# Nanobody mutations against a Streptomyces toxin-domain protein

The target is a polymorphic toxin type 30 domain-containing protein from Streptomyces.

Target sequence: MTNPHAWADPLGLAPCPSRVEGGGWDVRGRNPLDIVPGDAEMRTLKPDPNGGAQKGVEYKWQDSETGNTVRLRVHDKDGTAPPGSNAANGGIYRLSIGGRYQDEAGNLYHRQVHNPNSPNYNDNAAHATHIPWPTQFPLPY

Starting nanobody, numbered sequentially: QVQLVETGGGLVQPGGSLRLSCTASGFRVRLYDMTWYRQAPGKQRELVAVINLLGDDTNYTDSVRGRFTISRDNTKNMVYLQMNSLKPEDTAVYYCNVRGYDSWGQGTQVTVSS

Structure prediction before any mutation:
């Protein structure tokens, strides 16, 4: 989404975050929702009956340049997440492009980085791809 | 920067109607659940109405159910509160916001008196 520069900007929106090499978005210092196009599908997440996240939203769309499915999922604190994880400490979001998750800077990681049974398991990448919600911006739920 | 500007309040007789408007900037209301709150003199701010981000579910505090209607216009980035059959106990400053966000507009005063 582009925020047209105008002498009057009635919505007060920042320009869309930049895409980086590899296809992710650099969303540091930005509202992560700035990348969501106007025609994105939206759905609310069900409360986890086992004490995990109770509120959340998923935004889904097709990347017009590559055809990959993009998913941006935001949810509140997950009481079932491992201690010390970002999800255990507060609301987080995850952003996937073609099944690969990115960190806040737009670096894409293998979809199996969270799976300890995978040769692609990478605990640092799993942590970096569960991104704390930036508190200066309102939560969508 | 996130801003919320409420308009449309005024002085009205019991049984009258008002339509409040909320203009949001710095975020797109399409992506959020949107809420109206009110604060009467000497009371805590209370939730009045919610419209979910899908636009298919609304909820109201019991004292206004059937009389107030929340709606949104995503293309104008606006939220509305249609208030019918107003009563003196509806007298308050009305605010729109995103739930849980601790930055508020000035609000708009609604005064219902005979």
């Amino acid at each position: 989404m582009t925020n047209p520069h105008a002498w009057a900007d009635p919505l007060g929106l920042a320009p869309c975050p930049s895409r980086v090499e590899g296809g992710g978005w650099d969303v540091r210092g930005r509202n992560p929702l700035d990348i969501v196009p106007g025609d994105a599908e939206m759905r609310t997440l069900k409360p986890d009956p086992n004490g995990g996240a109770q509120k959340g939203v998923e935004y889904k769309w097709q990347d017009s340049e590559t055809g990959n499915t993009v998913r941006l999922r935001v949810h509140d604190k997950d009481g079932t997440a491992p201690p010390g994880s970002n999800a255990a400490n507060g609301g987080i979001y995850r952003l996937s492009i073609g099944g690969r998750y990115q960190d806040e800077a737009g670096n894409l990681y293998h979809r199996q980085v969270h799976n300890p049974n995978s040769p692609n398991y990478n605990d640092n990448a799993a942590h970096a791809t569960h991104i704390p919600w930036p508190t200066q911006f309102p939560l969508p739920y | 920067q996130v801003q919320l500007v409420e308009t449309g309040g005024g002085l009205v007789q019991p049984g009258g109607s008002l339509r409040l408007s909320c203009t949001a900037s710095g975020f797109r209301v399409r992506l959020y659940d949107m809420t109206w709150y009110r604060q009467a003199p000497g009371k805590q701010r209370e939730l009045v109405a919610v419209i979910n981000l899908l636009g298919d579910d609304t909820n109201y505090t019991d004292s206004v159910r059937g009389r107030f209607t929340i709606s949104r216009d995503n293309t104008k980035n606006m939220v509305y509160l249609q208030m019918n059959s107003l009563k003196p106990e509806d007298t308050a400053v009305y605010y729109c916001n995103v739930r849980g966000y601790d930055s508020w507009g000035q609000g708009t005063q609604v005064t219902v008196s005979s």

All structures and binding changes described here are computed predictions, not measurements.

## 1. D33A

What happens when D33A removes a negative charge from the binder's CDR1?

Result: Predicted affinity is higher, and this design becomes the incumbent. Ala33 keeps the backbone hydrogen bond to target Pro140 and adds contact with target Tyr141. A methyl group probably suits that aromatic neighbour better than a carboxylate does.

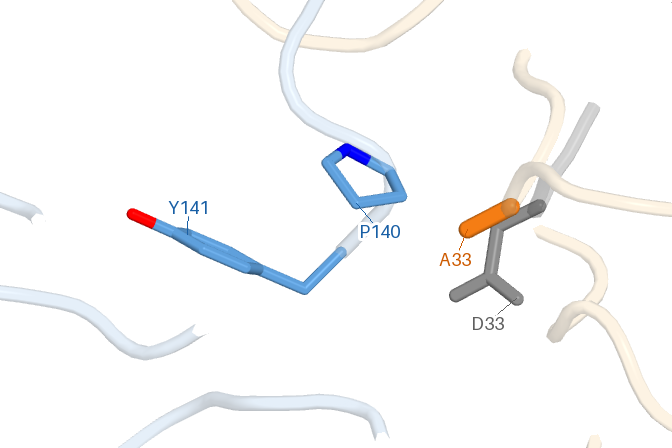
D33A, with the old side chain gray, the new one orange, and target Pro140 and Tyr141 blue. In every panel, a dashed line is a polar contact in that particular model; the discussion ignores those that don't recur across predictions.

## 2. R28Y and R30F

How do aromatic rings fare in place of both CDR1 arginines?

Result: The pair is predicted to be harmful. Tyr28 touches target Leu11 and Leu13, and Phe30 touches target Gly38 and Met42. The likely cost is the arginines' hydrogen bonds to the target backbone: Arg28 to Leu33 and Val36, and Arg30 to Gly38 and Ala40.

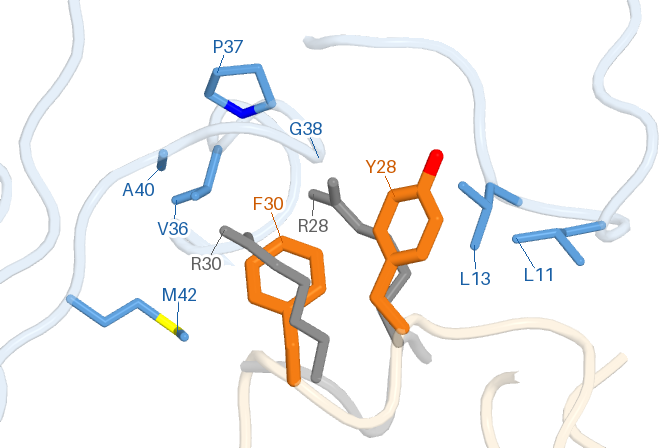
R28Y and R30F near target Leu13, Val36, Gly38 and Met42.

## 3. L31Y

What does L31Y do in CDR1?

Result: Predicted affinity is far lower. Tyr31 retains leucine's contacts with target Leu33, Val36 and Tyr59 and adds hydrogen bonds to the target backbone, but binder Arg28 loses its own. The larger ring may displace its neighbour.

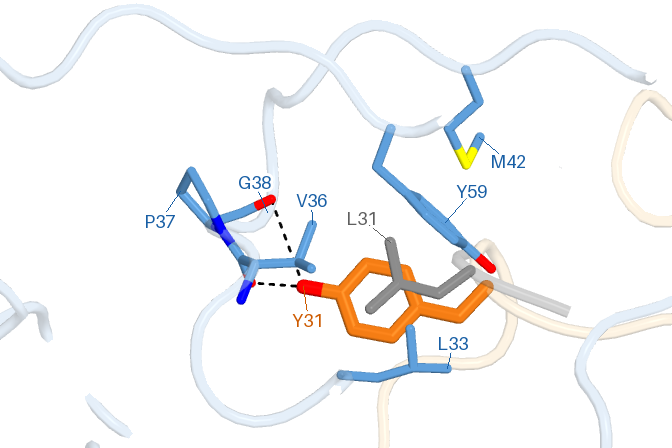
L31Y among target Leu33, Val36, Pro37 and Tyr59.

## 4. Y32N

What follows when Y32N puts a small amide in CDR1?

Result: It is predicted to be very damaging. Tyr32 hydrogen-bonds to target Asn31 and lies against target Leu33, Pro138, Leu139 and Pro140. Asparagine reaches only Pro140, apparently too short to bridge these stretches.

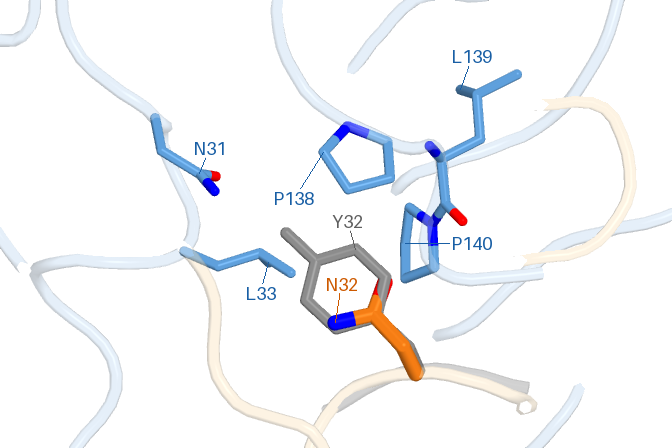
Y32N beside target Asn31, Leu33 and Pro140.

## 5. L31W

How does tryptophan fare at binder position 31?

Result: L31W is predicted to weaken binding greatly. Trp31 extends to target Gly38, Ala40 and Met42, while binder Arg30 leaves Met42 and binder Arg28 loses its bond to target Leu33. As with tyrosine, bulk seems to come at the neighbours' expense.

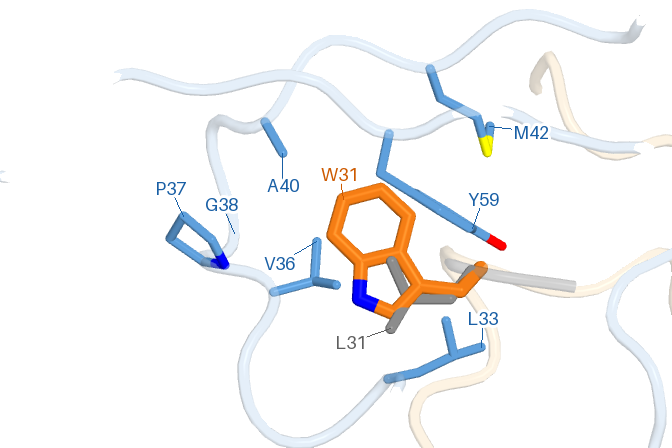
L31W among target Val36, Ala40, Met42 and Tyr59.

## 6. Y32W

What if Y32W enlarges the binder's ring at position 32?

Result: Predicted affinity is lower. Trp32 keeps tyrosine's nonpolar contacts and adds target Leu11, but the hydrogen bond to target Asn31 disappears, as does the backbone bond between binder Gly26 and target Leu11. Extra surface apparently does not compensate.

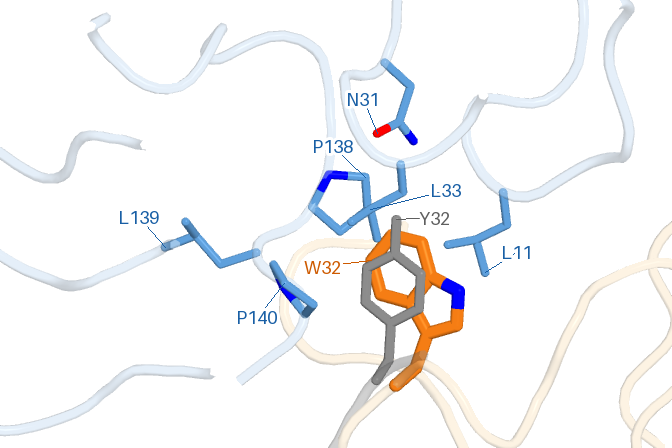
Y32W near target Leu11, Asn31 and Pro138.

## 7. R30L

What is the effect of leucine at CDR1 position 30?

Result: R30L is predicted to be harmful. Leu30 touches target Gly38 but gives up arginine's bonds to the target backbone and its contact with target Met42. This loop probably favors a hydrogen-bond donor, which neither leucine nor phenylalanine supplies.

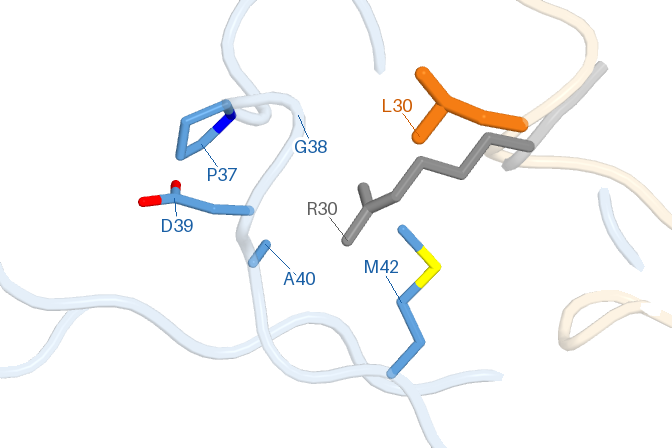
R30L beside target Gly38, Ala40 and Met42.

## 8. Y32R

How does a long, charged side chain fare at binder position 32?

Result: Y32R is predicted to weaken binding. Of tyrosine's partners, only target Pro140 remains, and binder Arg28 loses its bonds to the target backbone. Length alone seems no substitute for the ring.

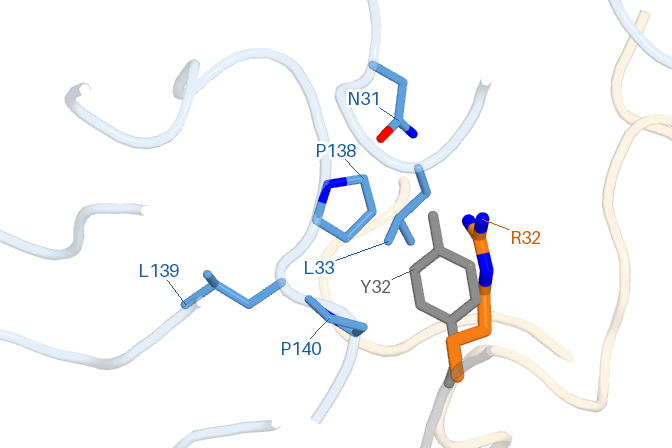
Y32R near target Asn31, Leu33 and Pro140.

## 9. Y32F and N52R

What happens when Y32F removes a CDR1 hydroxyl and N52R adds a CDR2 charge?

Result: The combination is predicted to be severely damaging. In the incumbent, Tyr32 bonds to target Asn31, while Asn52 only grazes target Thr44. The new design cannot be placed reliably on the target, so contacts cannot explain the loss or assign it to either mutation.

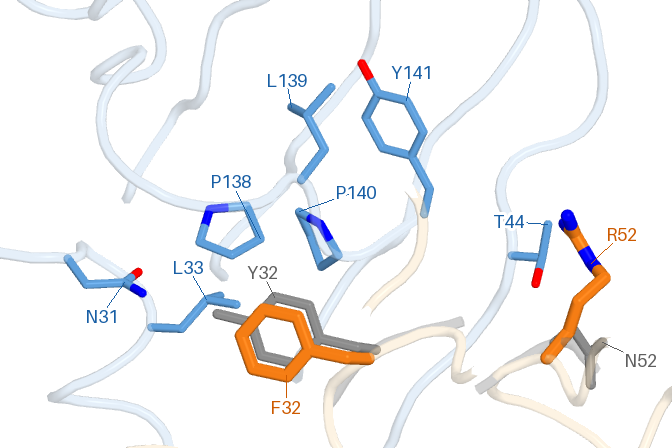
Y32F and N52R with target Asn31, Thr44 and Pro140.

## 10. Y32L

What does leucine do at binder position 32?

Result: Predicted affinity is lower. Leu32 keeps only the contact with target Pro140, suggesting that hydrophobicity without tyrosine's reach and hydroxyl is insufficient.

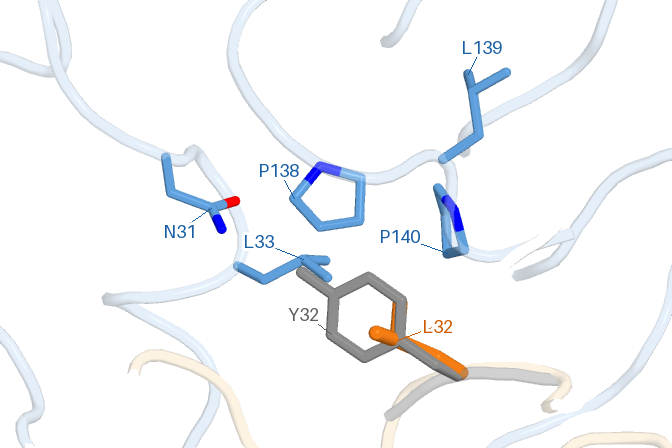
Y32L beside target Asn31, Leu139 and Pro140.

## 11. V29S and L54I

How do V29S in CDR1 and L54I in CDR2 fare together?

Result: They are predicted to strengthen binding and join D33A in the incumbent. Ile54 keeps contact with target Met42 and adds target Arg43, perhaps fitting that strand better. Position 29 has no steady contact before or after. Target Leu11 exchanges binder Ser25, Gly26 and Asn77 for binder Val2, Phe27 and Tyr32. Neither mutation can be credited alone.

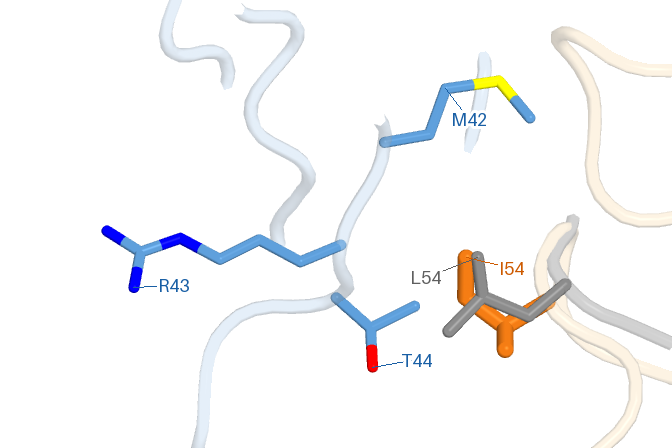
L54I beside target Met42, Arg43 and Thr44.

## 12. F27I and V98L

What follows from F27I in CDR1 with V98L in CDR3?

Result: This design is predicted to be harmful. Both positions switch from target Leu11 to target Pro138, and binder Val2 and Tyr32 also leave that leucine. Breaking up this hydrophobic cluster is a plausible cause.

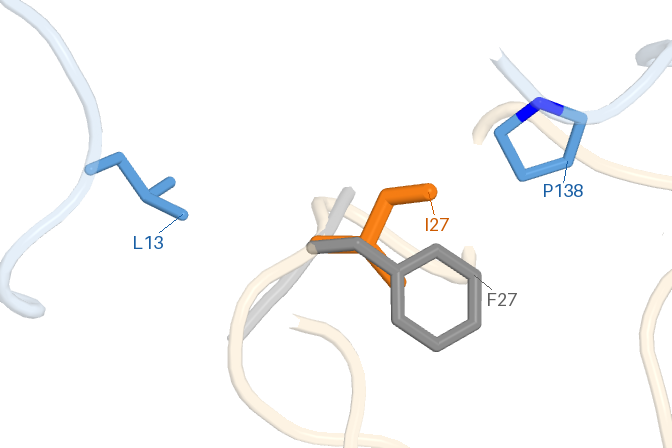
F27I near target Leu13 and Pro138, with the old binder superimposed on the new pose.

## 13. L53P

What happens when L53P puts proline into CDR2?

Result: The mutation is predicted to be advantageous and enters the incumbent. Pro53 keeps contact with target Met42 but loses target Val57. Meanwhile, target Thr44 gains hydrogen bonds from binder Asn52 and Asp56 and contact with binder Ile54. Proline's restricted backbone may shape the loop to meet this strand.

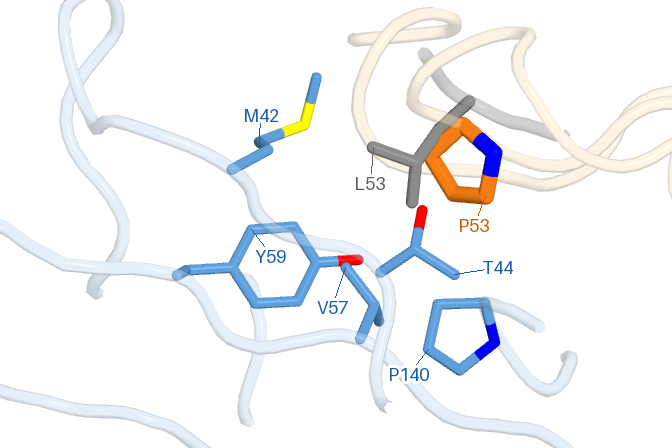
L53P near target Met42, Thr44 and Val57.

## 14. G26I and Y32I

How do isoleucines fare at CDR1 positions 26 and 32?

Result: Predicted affinity is lower. Ile26 rests on target Leu11, which glycine only brushes. Ile32 keeps that leucine but loses target Asn31, Leu33 and Pro140. This resembles other Tyr32 replacements, although G26I may contribute.

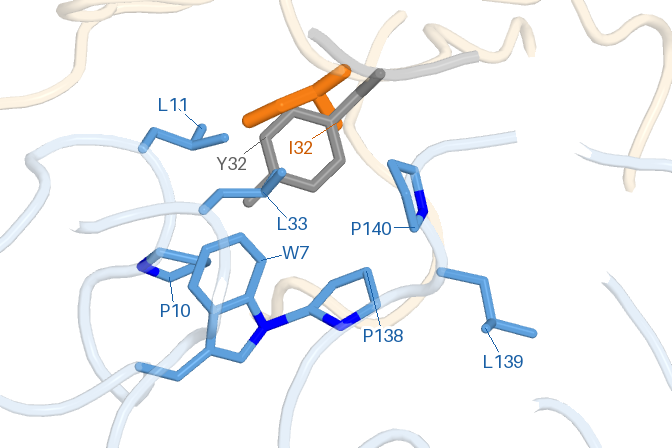
Y32I among target Leu11, Leu33 and Pro140.

## 15. Y32I and Y101V

What if Y32I is paired with Y101V in CDR3?

Result: The pair is predicted to weaken binding sharply. Ile32 retains only target Pro140. Tyr101 hydrogen-bonds to target Asp9 and contacts target Pro10, Leu11 and Pro138, whereas Val101 merely skims Pro138. The binder also shifts, possibly because both rings help seat it.

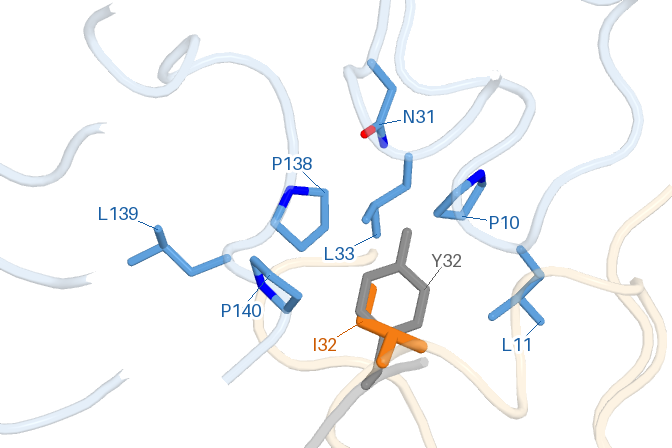
Y32I near target Leu11, Asn31 and Pro140.

## 16. V98L

What does V98L do alone in CDR3?

Result: It is predicted to be damaging. Leu98 touches target Leu11 and Pro138 just as valine does, so its own contacts do not explain the outcome. Contacts elsewhere rearrange, with binder Leu31 leaving target Leu33, which hints that the extra bulk nudges the interface.

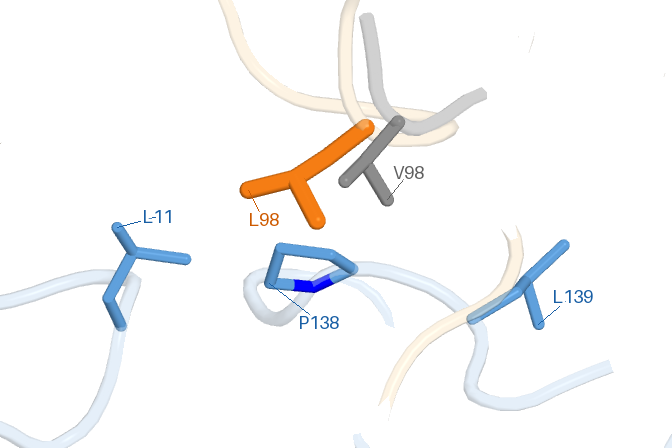
V98L beside target Leu11, Pro138 and Leu139.

## 17. Y101H

How does histidine fare at CDR3 position 101?

Result: Y101H is predicted to be tolerated, with about the same affinity, and the incumbent stays. His101 loses target Pro10 and Pro138 but keeps the hydrogen bond to target Asp9 and contact with target Leu11, which may matter more.

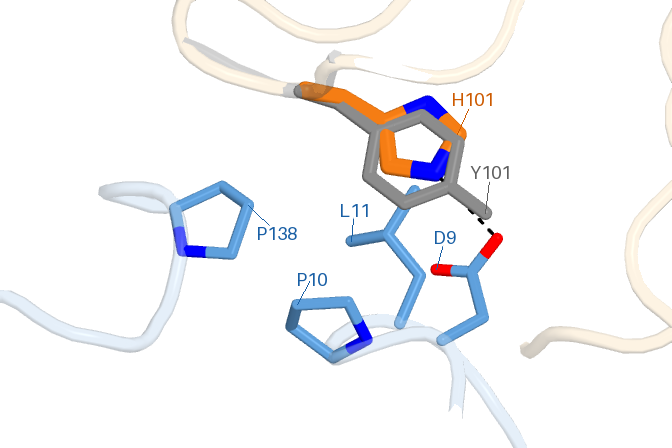
Y101H near target Asp9, Pro10, Leu11 and Pro138.

## What this target wants

The best design is design 13, carrying V29S, D33A, L53P and L54I. Its interface is modelled with confidence, and its predicted affinity is far higher than the starting nanobody's.

Final sequence: QVQLVETGGGLVQPGGSLRLSCTASGFRSRLYAMTWYRQAPGKQRELVAVINPIGDDTNYTDSVRGRFTISRDNTKNMVYLQMNSLKPEDTAVYYCNVRGYDSWGQGTQVTVSS

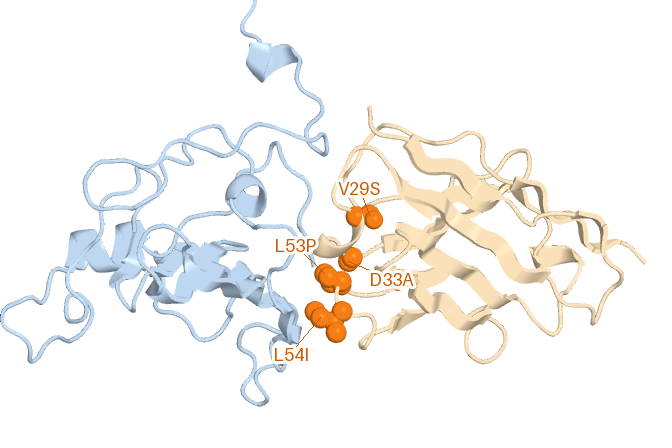
The final complex, with the target pale blue, the binder pale orange and the mutated side chains as orange spheres.

The predictions favor a CDR1 that keeps Arg28 and Arg30 to donate hydrogen bonds to the target backbone, Leu31 as a moderately sized hydrophobe, and Tyr32 to link target Asn31 and Leu33 with Pro140. Alanine is preferred to aspartate at binder position 33.

In CDR2, they favor Pro53 and Ile54 along the target's Met42–Thr44 strand, though Ile54 is tested only alongside Ser29. Around target Leu11, they favor keeping binder Phe27, a compact Val98, and a hydrogen-bonding ring, tyrosine or histidine, at position 101.

They argue against replacing binder Tyr32, putting large aromatics at position 31, swapping Val98 for leucine, or trading the CDR1 arginines' hydrogen bonds for nonpolar contact.